Student: The target is an ACB domain-containing protein from Clavicipitaceae.

Target sequence: MPKEVAETGNKAFDDAANERASALKDLGREEMLELYGLYKTAIGKDFSKETKPGILSGIPAKLKYEAWKKVADRGLSAKEAQNEYVSKIDEFEKAQK

Starting binder: QPFFFHYDDTPESRAIENIQFLIIETVVKALGGNPKGKISLKFYRKAKKIATEIYKEIKKALQ

Computed backbone of the complex, before any changes:
Amino acid sequence: MPKEVAETGNKAFDDAANERASALKDLGREEMLELYGLYKTAIGKDFSKETKPGILSGIPAKLKYEAWKKVADRGLSAKEAQNEYVSKIDEFEKAQK
Amino acid sequence: QPFFFHYDDTPESRAIENIQFLIIETVVKALGGNPKGKISLKFYRKAKKIATEIYKEIKKALQ
Repeated sequence: MPKEVAETGNKAFDDAANERASALKDLGREEMLELYGLYKTAIGKDFSKETKPGILSGIPAKLKYEAWKKVADRGLSAKEAQNEYVSKIDEFEKAQK
Repeated sequence: QPFFFHYDDTPESRAIENIQFLIIETVVKALGGNPKGKISLKFYRKAKKIATEIYKEIKKALQ
């Protein structure tokens, strides 16, 4: 697992991010990027302060930036992003049953 | 955790993601897919299994 652990105080979100997401093995690239963008917003990061990655950072960095931008452009609050993240994890878990 | 986008952006995590991305794109191409197009979950799952084994071998070689 990554060293960083979500500690937002929203137990449903923290459990989804720290435990449930890593147990999902069938996610595609688009689904993983969607969760990434929601995650960054859900933990309170401010996209307006994010620097666009340079060309030497590689394609994954660019994809992550664009995925987060999509969520930021929707104007979601951290709480709204937390709730949507949990709903997406619920959806993905049901799809794999 | 292979082939998951990390939210931490360190030089190490960035390098890992770049290596994993190269591997999965190469496998998708080798299986006849278009890595820049929409890929069905079933096709991606097959590619990811192969890419995971390749990544394990590369890690061993770099140590």

Tutor: Every structure and binding effect here is a prediction, not a measurement, and may be mistaken.

Student: The first candidate has L to Y at position 41, in the binder's second helix, where leucine only grazes target D26, L27, G28 and E31. What happens to predicted binding?

Tutor: Nothing really; it's roughly unchanged. The tyrosine variant cannot be placed reliably, so its contacts offer no explanation. The starting binder remains the template, the design that receives further mutations.

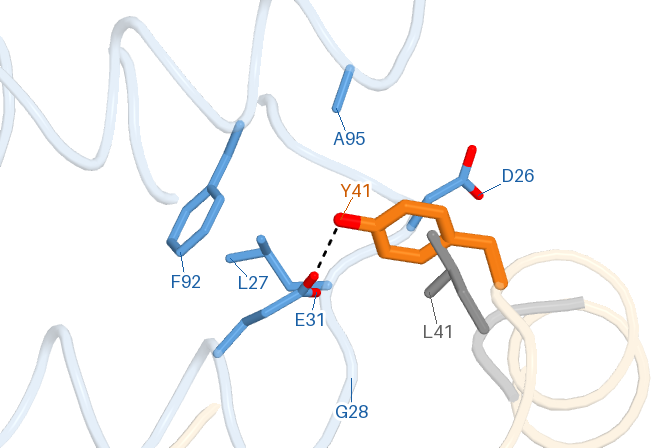
L to Y at position 41 near target D26, L27, G28 and E31, with the old side chain gray, the new orange and the target blue. The close-ups each come from a single predicted structure, whose polar contacts are dashed; the text counts only contacts that most of the models share.

Student: Next come three loop mutations: F to L at position 4, D to E at position 8 and K to R at position 36. F4 rests on target M32, D8 skims target E4 and K64, and K36 has no lasting contact. What's the predicted effect?

Tutor: Positive. L4 only brushes target M32 and P60, E8 makes a backbone hydrogen bond with target E4, and R36 remains unengaged. Elsewhere, binder R14 meets target A61, and binder R45 forms a salt bridge with target E31. These additions may explain the gain, though no single mutation can be credited. All three enter the template.

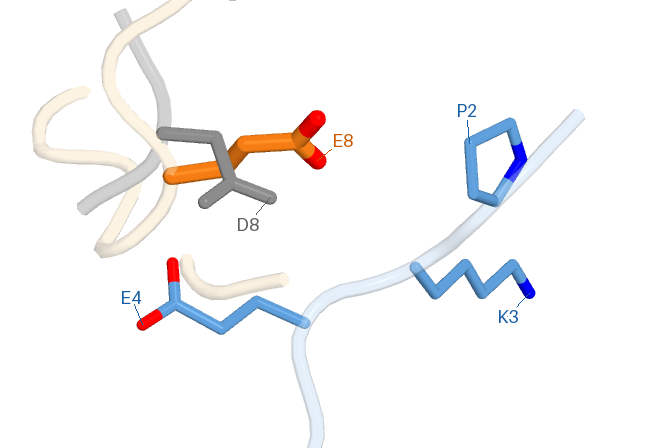
D to E at position 8, beside target P2, K3 and E4.

Student: Binder Y44, in the second helix, lies against target G28, R29 and M32. Would Y to R at position 44 outcompete the template?

Tutor: No, it is predicted to lose. The arginine keeps only the contact with target R29, and in this pose their neighboring positive charges probably repel.

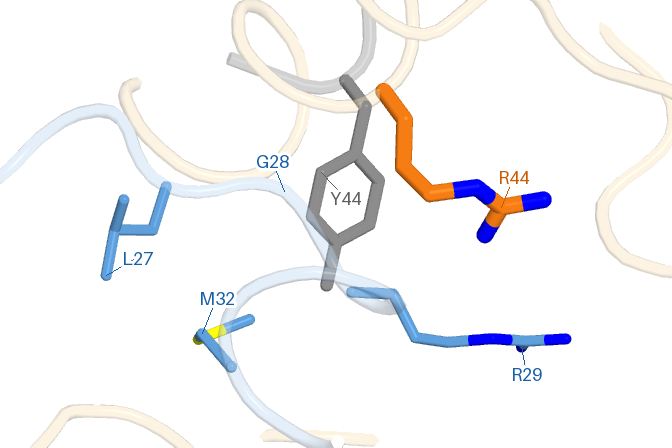
Y to R at position 44, beside target G28, R29 and M32.

Student: Binder loop residue Y7 sits against target Y36 and Y39 and hydrogen-bonds to Y85. Does Y to F at position 7 raise predicted binding?

Tutor: It doesn't; it lowers it. The ring still meets target Y36 and Y39, but lacks the hydroxyl for bonding to Y85, a likely cause. Binder R14 also loses target A61.

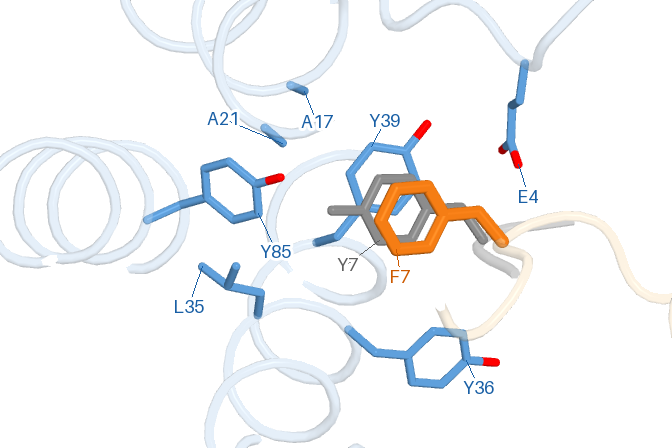
Y to F at position 7, among target Y36, Y39 and Y85.

Student: Now Y to F at position 7 comes with two first-helix mutations, E to D at position 17 and N to S at position 18. E17 touches target P60 and forms a salt bridge with K64; N18 hydrogen-bonds to the target's S57 backbone. Is this candidate worse than the template?

Tutor: Yes, it is predicted to be worse. F7 again lacks the bond to target Y85, D17 keeps the salt bridge, and S18 loses its hydrogen bond. The binder shifts, gaining contacts elsewhere while its F5 leaves target R29, M32 and L63. The missing bonds may matter, but the effects are entangled.

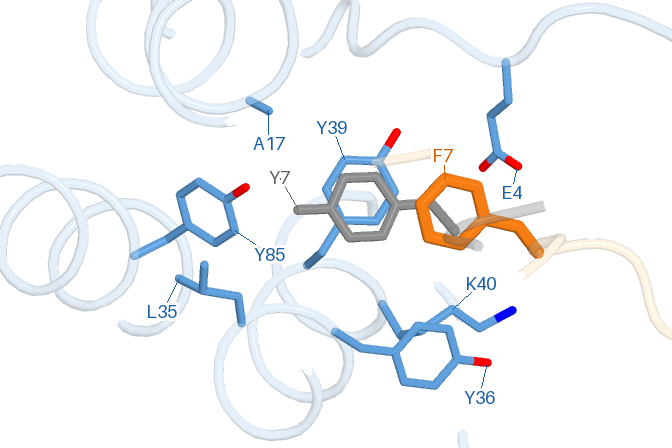
Y to F at position 7, with target E4, Y36, Y39 and Y85.

Student: Binder loop residue F5 nestles among target R29, M32, L33, P60, L63 and K64. Binder L41 grazes target G28, and binder R45 bonds to the target's D26 backbone and pairs with its E31. What happens with F to V at position 5, L to R at position 41 and R to Y at position 45?

Tutor: Predicted binding gets weaker. In a shifted pose, V5 touches only target K3, R41 takes over the bridge to target E31, and Y45 lies on target K25 and D26. Losing the phenyl ring's broad contact plausibly hurts, though that mutation isn't isolated.

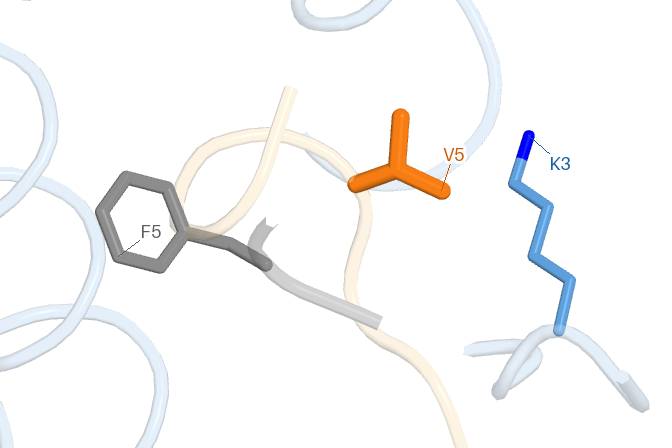
F to V at position 5 near target K3, with the old binder overlaid on the new pose.

Student: Binder K48, in the second helix, hydrogen-bonds to the target's L27 backbone and leans on its M32. What's the predicted effect of K to V at position 48?

Tutor: Negative, and strongly so. No dependable bound arrangement emerges. Valine has neither lysine's reach nor its amino group, which may be why.

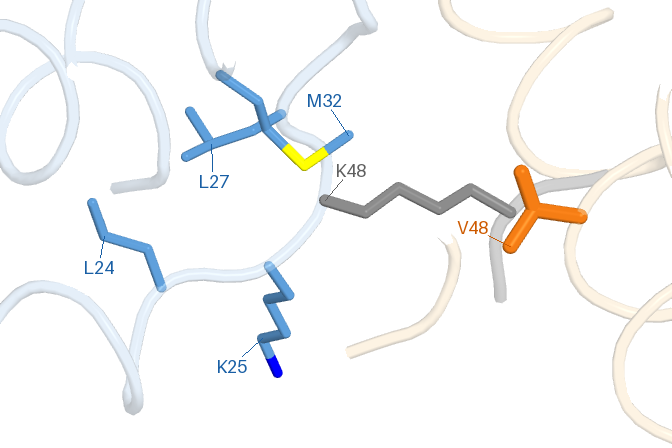
K to V at position 48, near target L27 and M32.

Student: In the binder's first helix, E12 has no stable partner, E17 pairs with target K64, and F21 covers target I59 and P60. Would E to G at position 12, E to D at position 17 and F to L at position 21 together outcompete the template?

Tutor: No, that candidate is expected to lose badly, and its placement is uncertain. Glycine may loosen the helix while the smaller side chains fit less well, but the blame can't be divided.

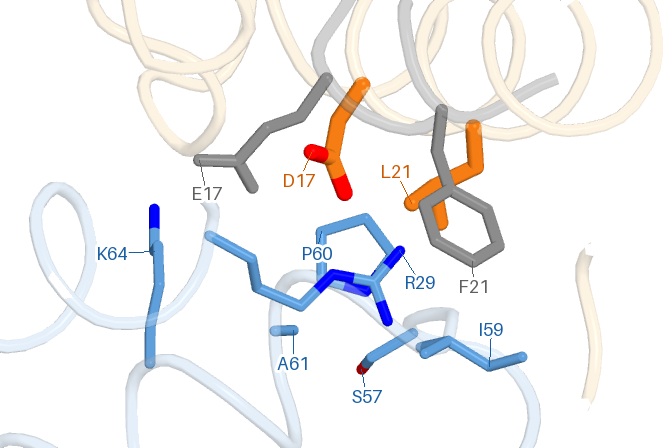
E to D at position 17 and F to L at position 21, overlaid on the earlier pose near target I59, P60 and K64.

Student: Take L to A at position 4, Y to R at position 7 and E to K at position 8. In that loop, L4 brushes target M32 and P60, Y7 engages the target's tyrosines, and E8 bonds with target E4. Does this raise predicted binding?

Tutor: It doesn't; it lowers it. The pose moves: A4 grazes target M32, R7 only skims target M1 through E4, and K8 bonds backbone to backbone with target P2. Binder F5 also changes partners. Giving up the aromatic contacts at position 7 may contribute.

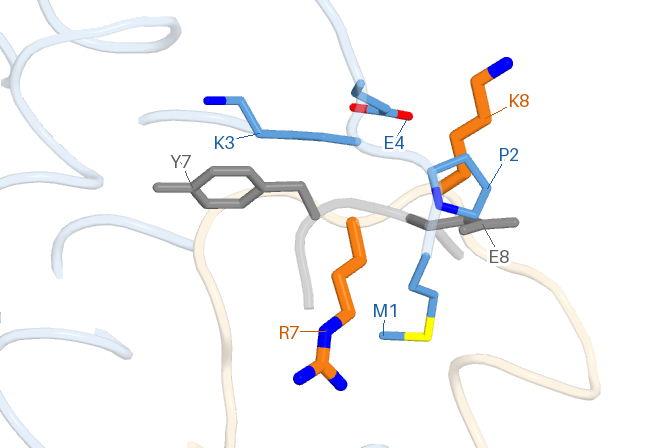
Y to R at position 7 and E to K at position 8 near target M1 through E4, with the old binder overlaid on the new pose.

Student: Is F to I at position 21 alone, replacing the ring on target I59 and P60, worse than the template?

Tutor: Yes, far worse in the prediction, with no trustworthy pose. Isoleucine is also hydrophobic, so the ring's size and flat shape probably matter.

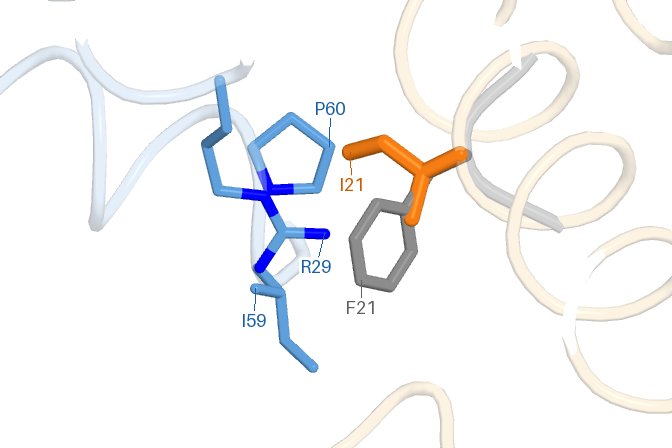
F to I at position 21, overlaid on the earlier pose near target R29, I59 and P60.

Student: At that same contact, what happens if we go with F to Q at position 21?

Tutor: Predicted binding gets much weaker, again without a clear pose. A flexible polar side chain seems a poor cover for this nonpolar patch.

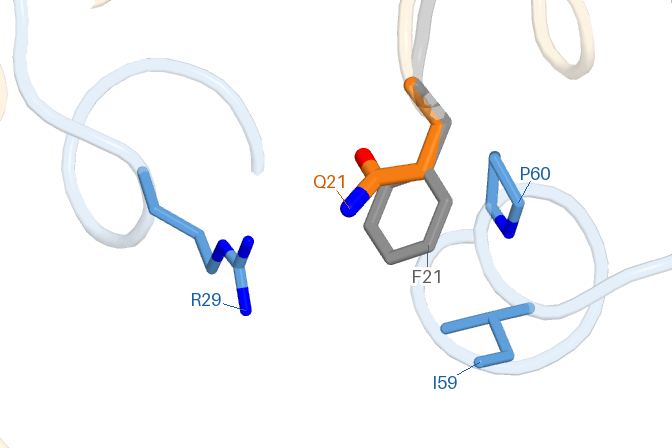
F to Q at position 21, overlaid on the earlier pose near target R29, I59 and P60.

Student: Consider L to Y at position 4, F to I at position 21 and K to Y at position 48. L4 brushes target M32 and P60, F21 covers target I59 and P60, and K48 holds target L27 and M32. What's the predicted effect?

Tutor: Strongly negative, with no reliable contacts to read. Isoleucine at position 21 does comparable harm alone, so this says little about either tyrosine.

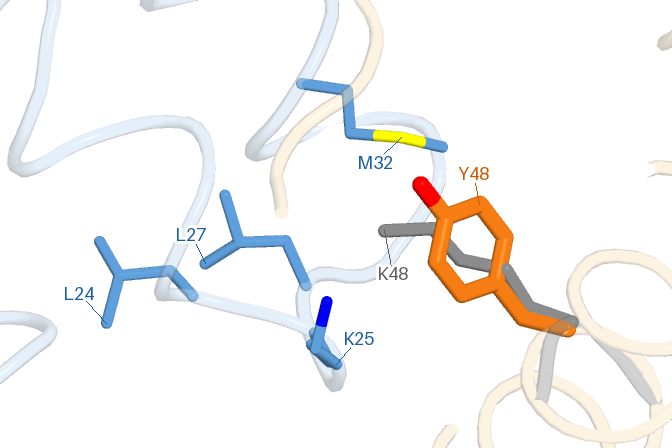
K to Y at position 48, overlaid on the earlier pose near target L27 and M32.

Student: Binder R14, in the first helix, hydrogen-bonds to target S57 and touches A61. Would R to V at position 14 outcompete the template?

Tutor: No, by the prediction it would lose. Valine hardly reaches target S57, and its side chain cannot hydrogen-bond. New contacts, from binder Y7 to target E4 and binder D9 to target K64, apparently don't compensate.

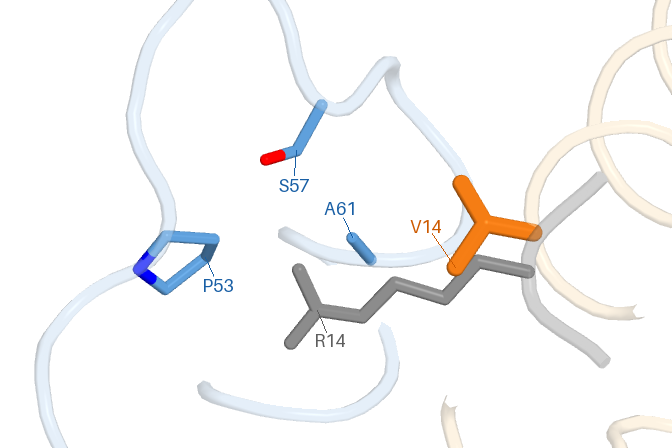
R to V at position 14, near target P53, S57 and A61.

Student: Binder K46, in the second helix, has no persistent target contact. Say whether K to E at position 46 raises predicted binding.

Tutor: It does, and this becomes the template. E46 has no steady partner either, but the pose shifts. Binder L4, I16 and F21 gain target M32, M1 and R29 respectively, while binder F5 and R14 lose some contacts. The charge reversal may act indirectly; the contacts don't show how.

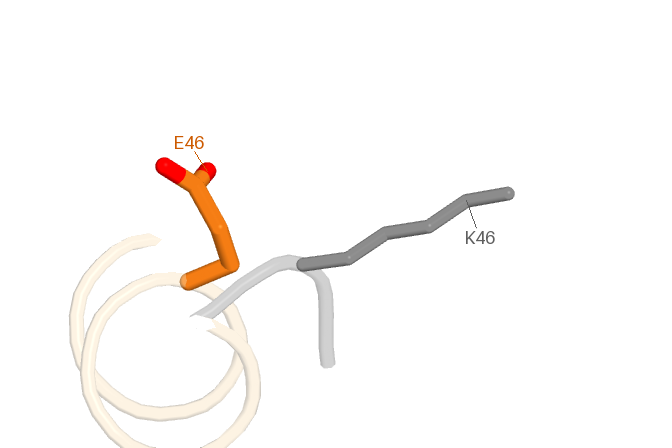
K to E at position 46, with the old binder overlaid on the new pose and no target residue close enough to draw.

Student: Now binder Y7 touches target E4, E17 meets target P60 and K64, and F21 covers target R29, I59 and P60. Is a candidate with Y to I at position 7, E to I at position 17 and F to I at position 21 worse?

Tutor: Yes, it is predicted to be far worse, and no convincing pose appears. It removes the charge that pairs with target K64 and repeats the damaging mutation at position 21; either could contribute.

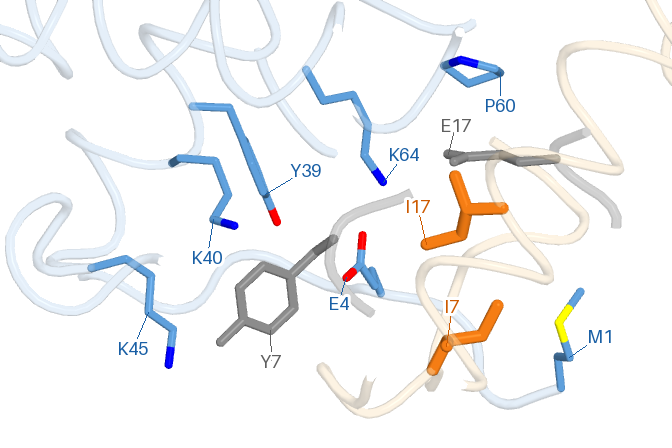
Y to I at position 7 and E to I at position 17, overlaid on the earlier pose near target E4, P60 and K64.

Student: In this template, binder Y44 rests only on target M32. What happens with Y to R at position 44 here?

Tutor: Predicted binding improves, and the mutation joins the template. R44 keeps target M32 and hydrogen-bonds to the target's L27 backbone, though binder I16 loses target M1. The shifted pose probably offers arginine a backbone oxygen, where earlier it met the charge of target R29.

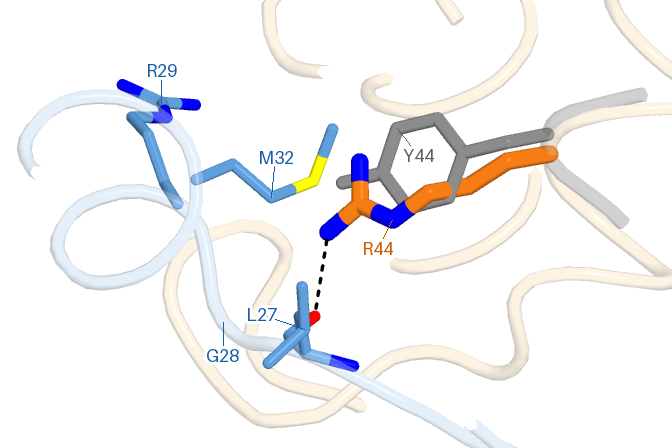
Y to R at position 44, beside target L27, R29 and M32.

Student: Binder L4 now sits among target L27, M32 and L35, first-helix S13 has no regular partner, and R45 bonds to the target's S22 backbone. What's the predicted effect of L to V at position 4, S to M at position 13 and R to H at position 45?

Tutor: Sharply negative, leaving the pose unresolved. Shorter side chains at positions 4 and 45 may miss their partners, but neither mutation is tested alone.

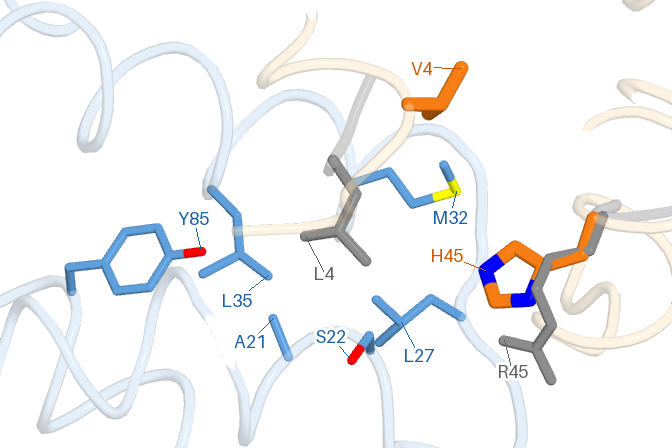
L to V at position 4 and R to H at position 45, overlaid on the earlier pose near target S22, L27, M32 and L35.

Student: Binder R44 holds the target's L27 backbone and M32. Would R to E at position 44 outcompete the template?

Tutor: No, it is expected to lose. Glutamate still touches target M32 but cannot donate the hydrogen bond to L27, the likely cost.

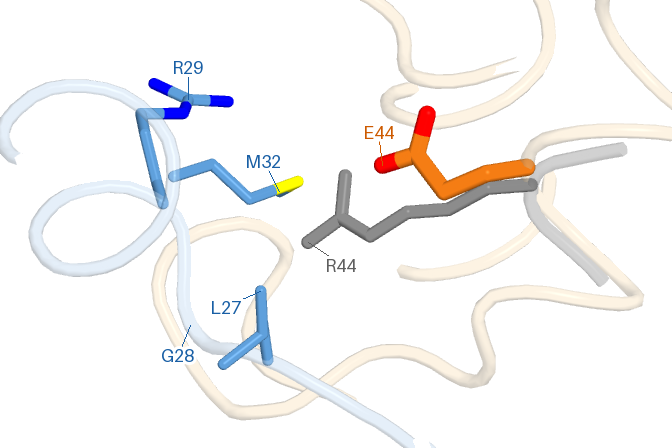
R to E at position 44, beside target L27, R29 and M32.

Student: Binder I16 grazes target M1, N18 bonds to the target's S57 backbone, and loop residue S40 skims target K25 and D26. Do I to L at position 16, N to S at position 18 and S to A at position 40 raise predicted binding?

Tutor: They don't; they lower it greatly, and no credible pose remains. Serine may be too short to bond with target S57, although its effect is never separated from other mutations.

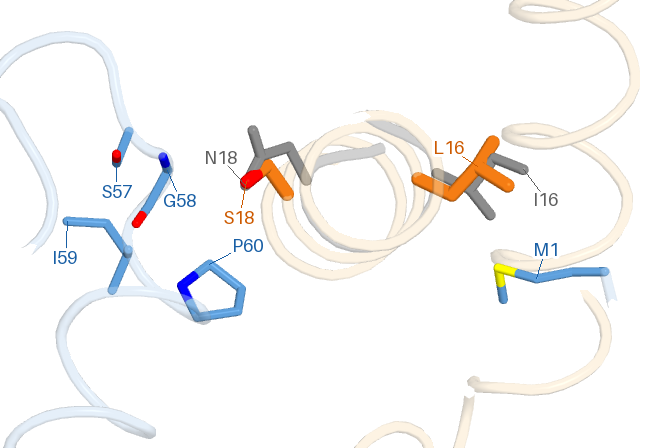
N to S at position 18 and I to L at position 16, near target M1, S57 and P60.

Student: Which design comes out best overall?

Tutor: The current template, predicted to bind far better than the start, with a confidently modelled interface. It carries F to L at position 4, D to E at position 8, K to R at position 36, Y to R at position 44 and K to E at position 46.

Final binder: QPFLFHYEDTPESRAIENIQFLIIETVVKALGGNPRGKISLKFRREAKKIATEIYKEIKKALQ

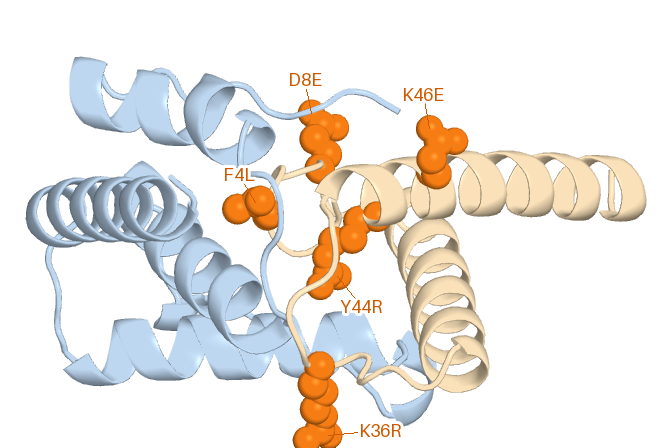
The whole final complex, with the target pale blue, the binder pale orange and side chains that differ from the start as orange spheres.

Student: So what does this target want from a binder?

Tutor: The predictions favor hydrophobic loop residues around target M32, supplied in the final pose by binder F3 and L4. They also favor a hydrogen-bonding ring by target Y39 and Y85, initially binder Y7 and finally H6.

In the first helix, they favor aromatic F21 over target R29, I59 and P60, hydrogen bonds from R14 and N18 to target S57, and acidic E17 and E25 facing target K64 and R29. Further along, the binder's R36, I39 and L41 bond backbone to backbone with the target, while the long donors R44 and R45 reach the target backbone at L27 and S22. Several of these roles rest on modelled contacts rather than isolated mutations.

The predictions argue against isoleucine or glutamine at binder position 21, valine at 14 or 48, and glutamate at 44. They favor glutamate at 46, for unclear reasons, and arginine at 44 only in a pose where it reaches the target backbone and avoids the charge of target R29.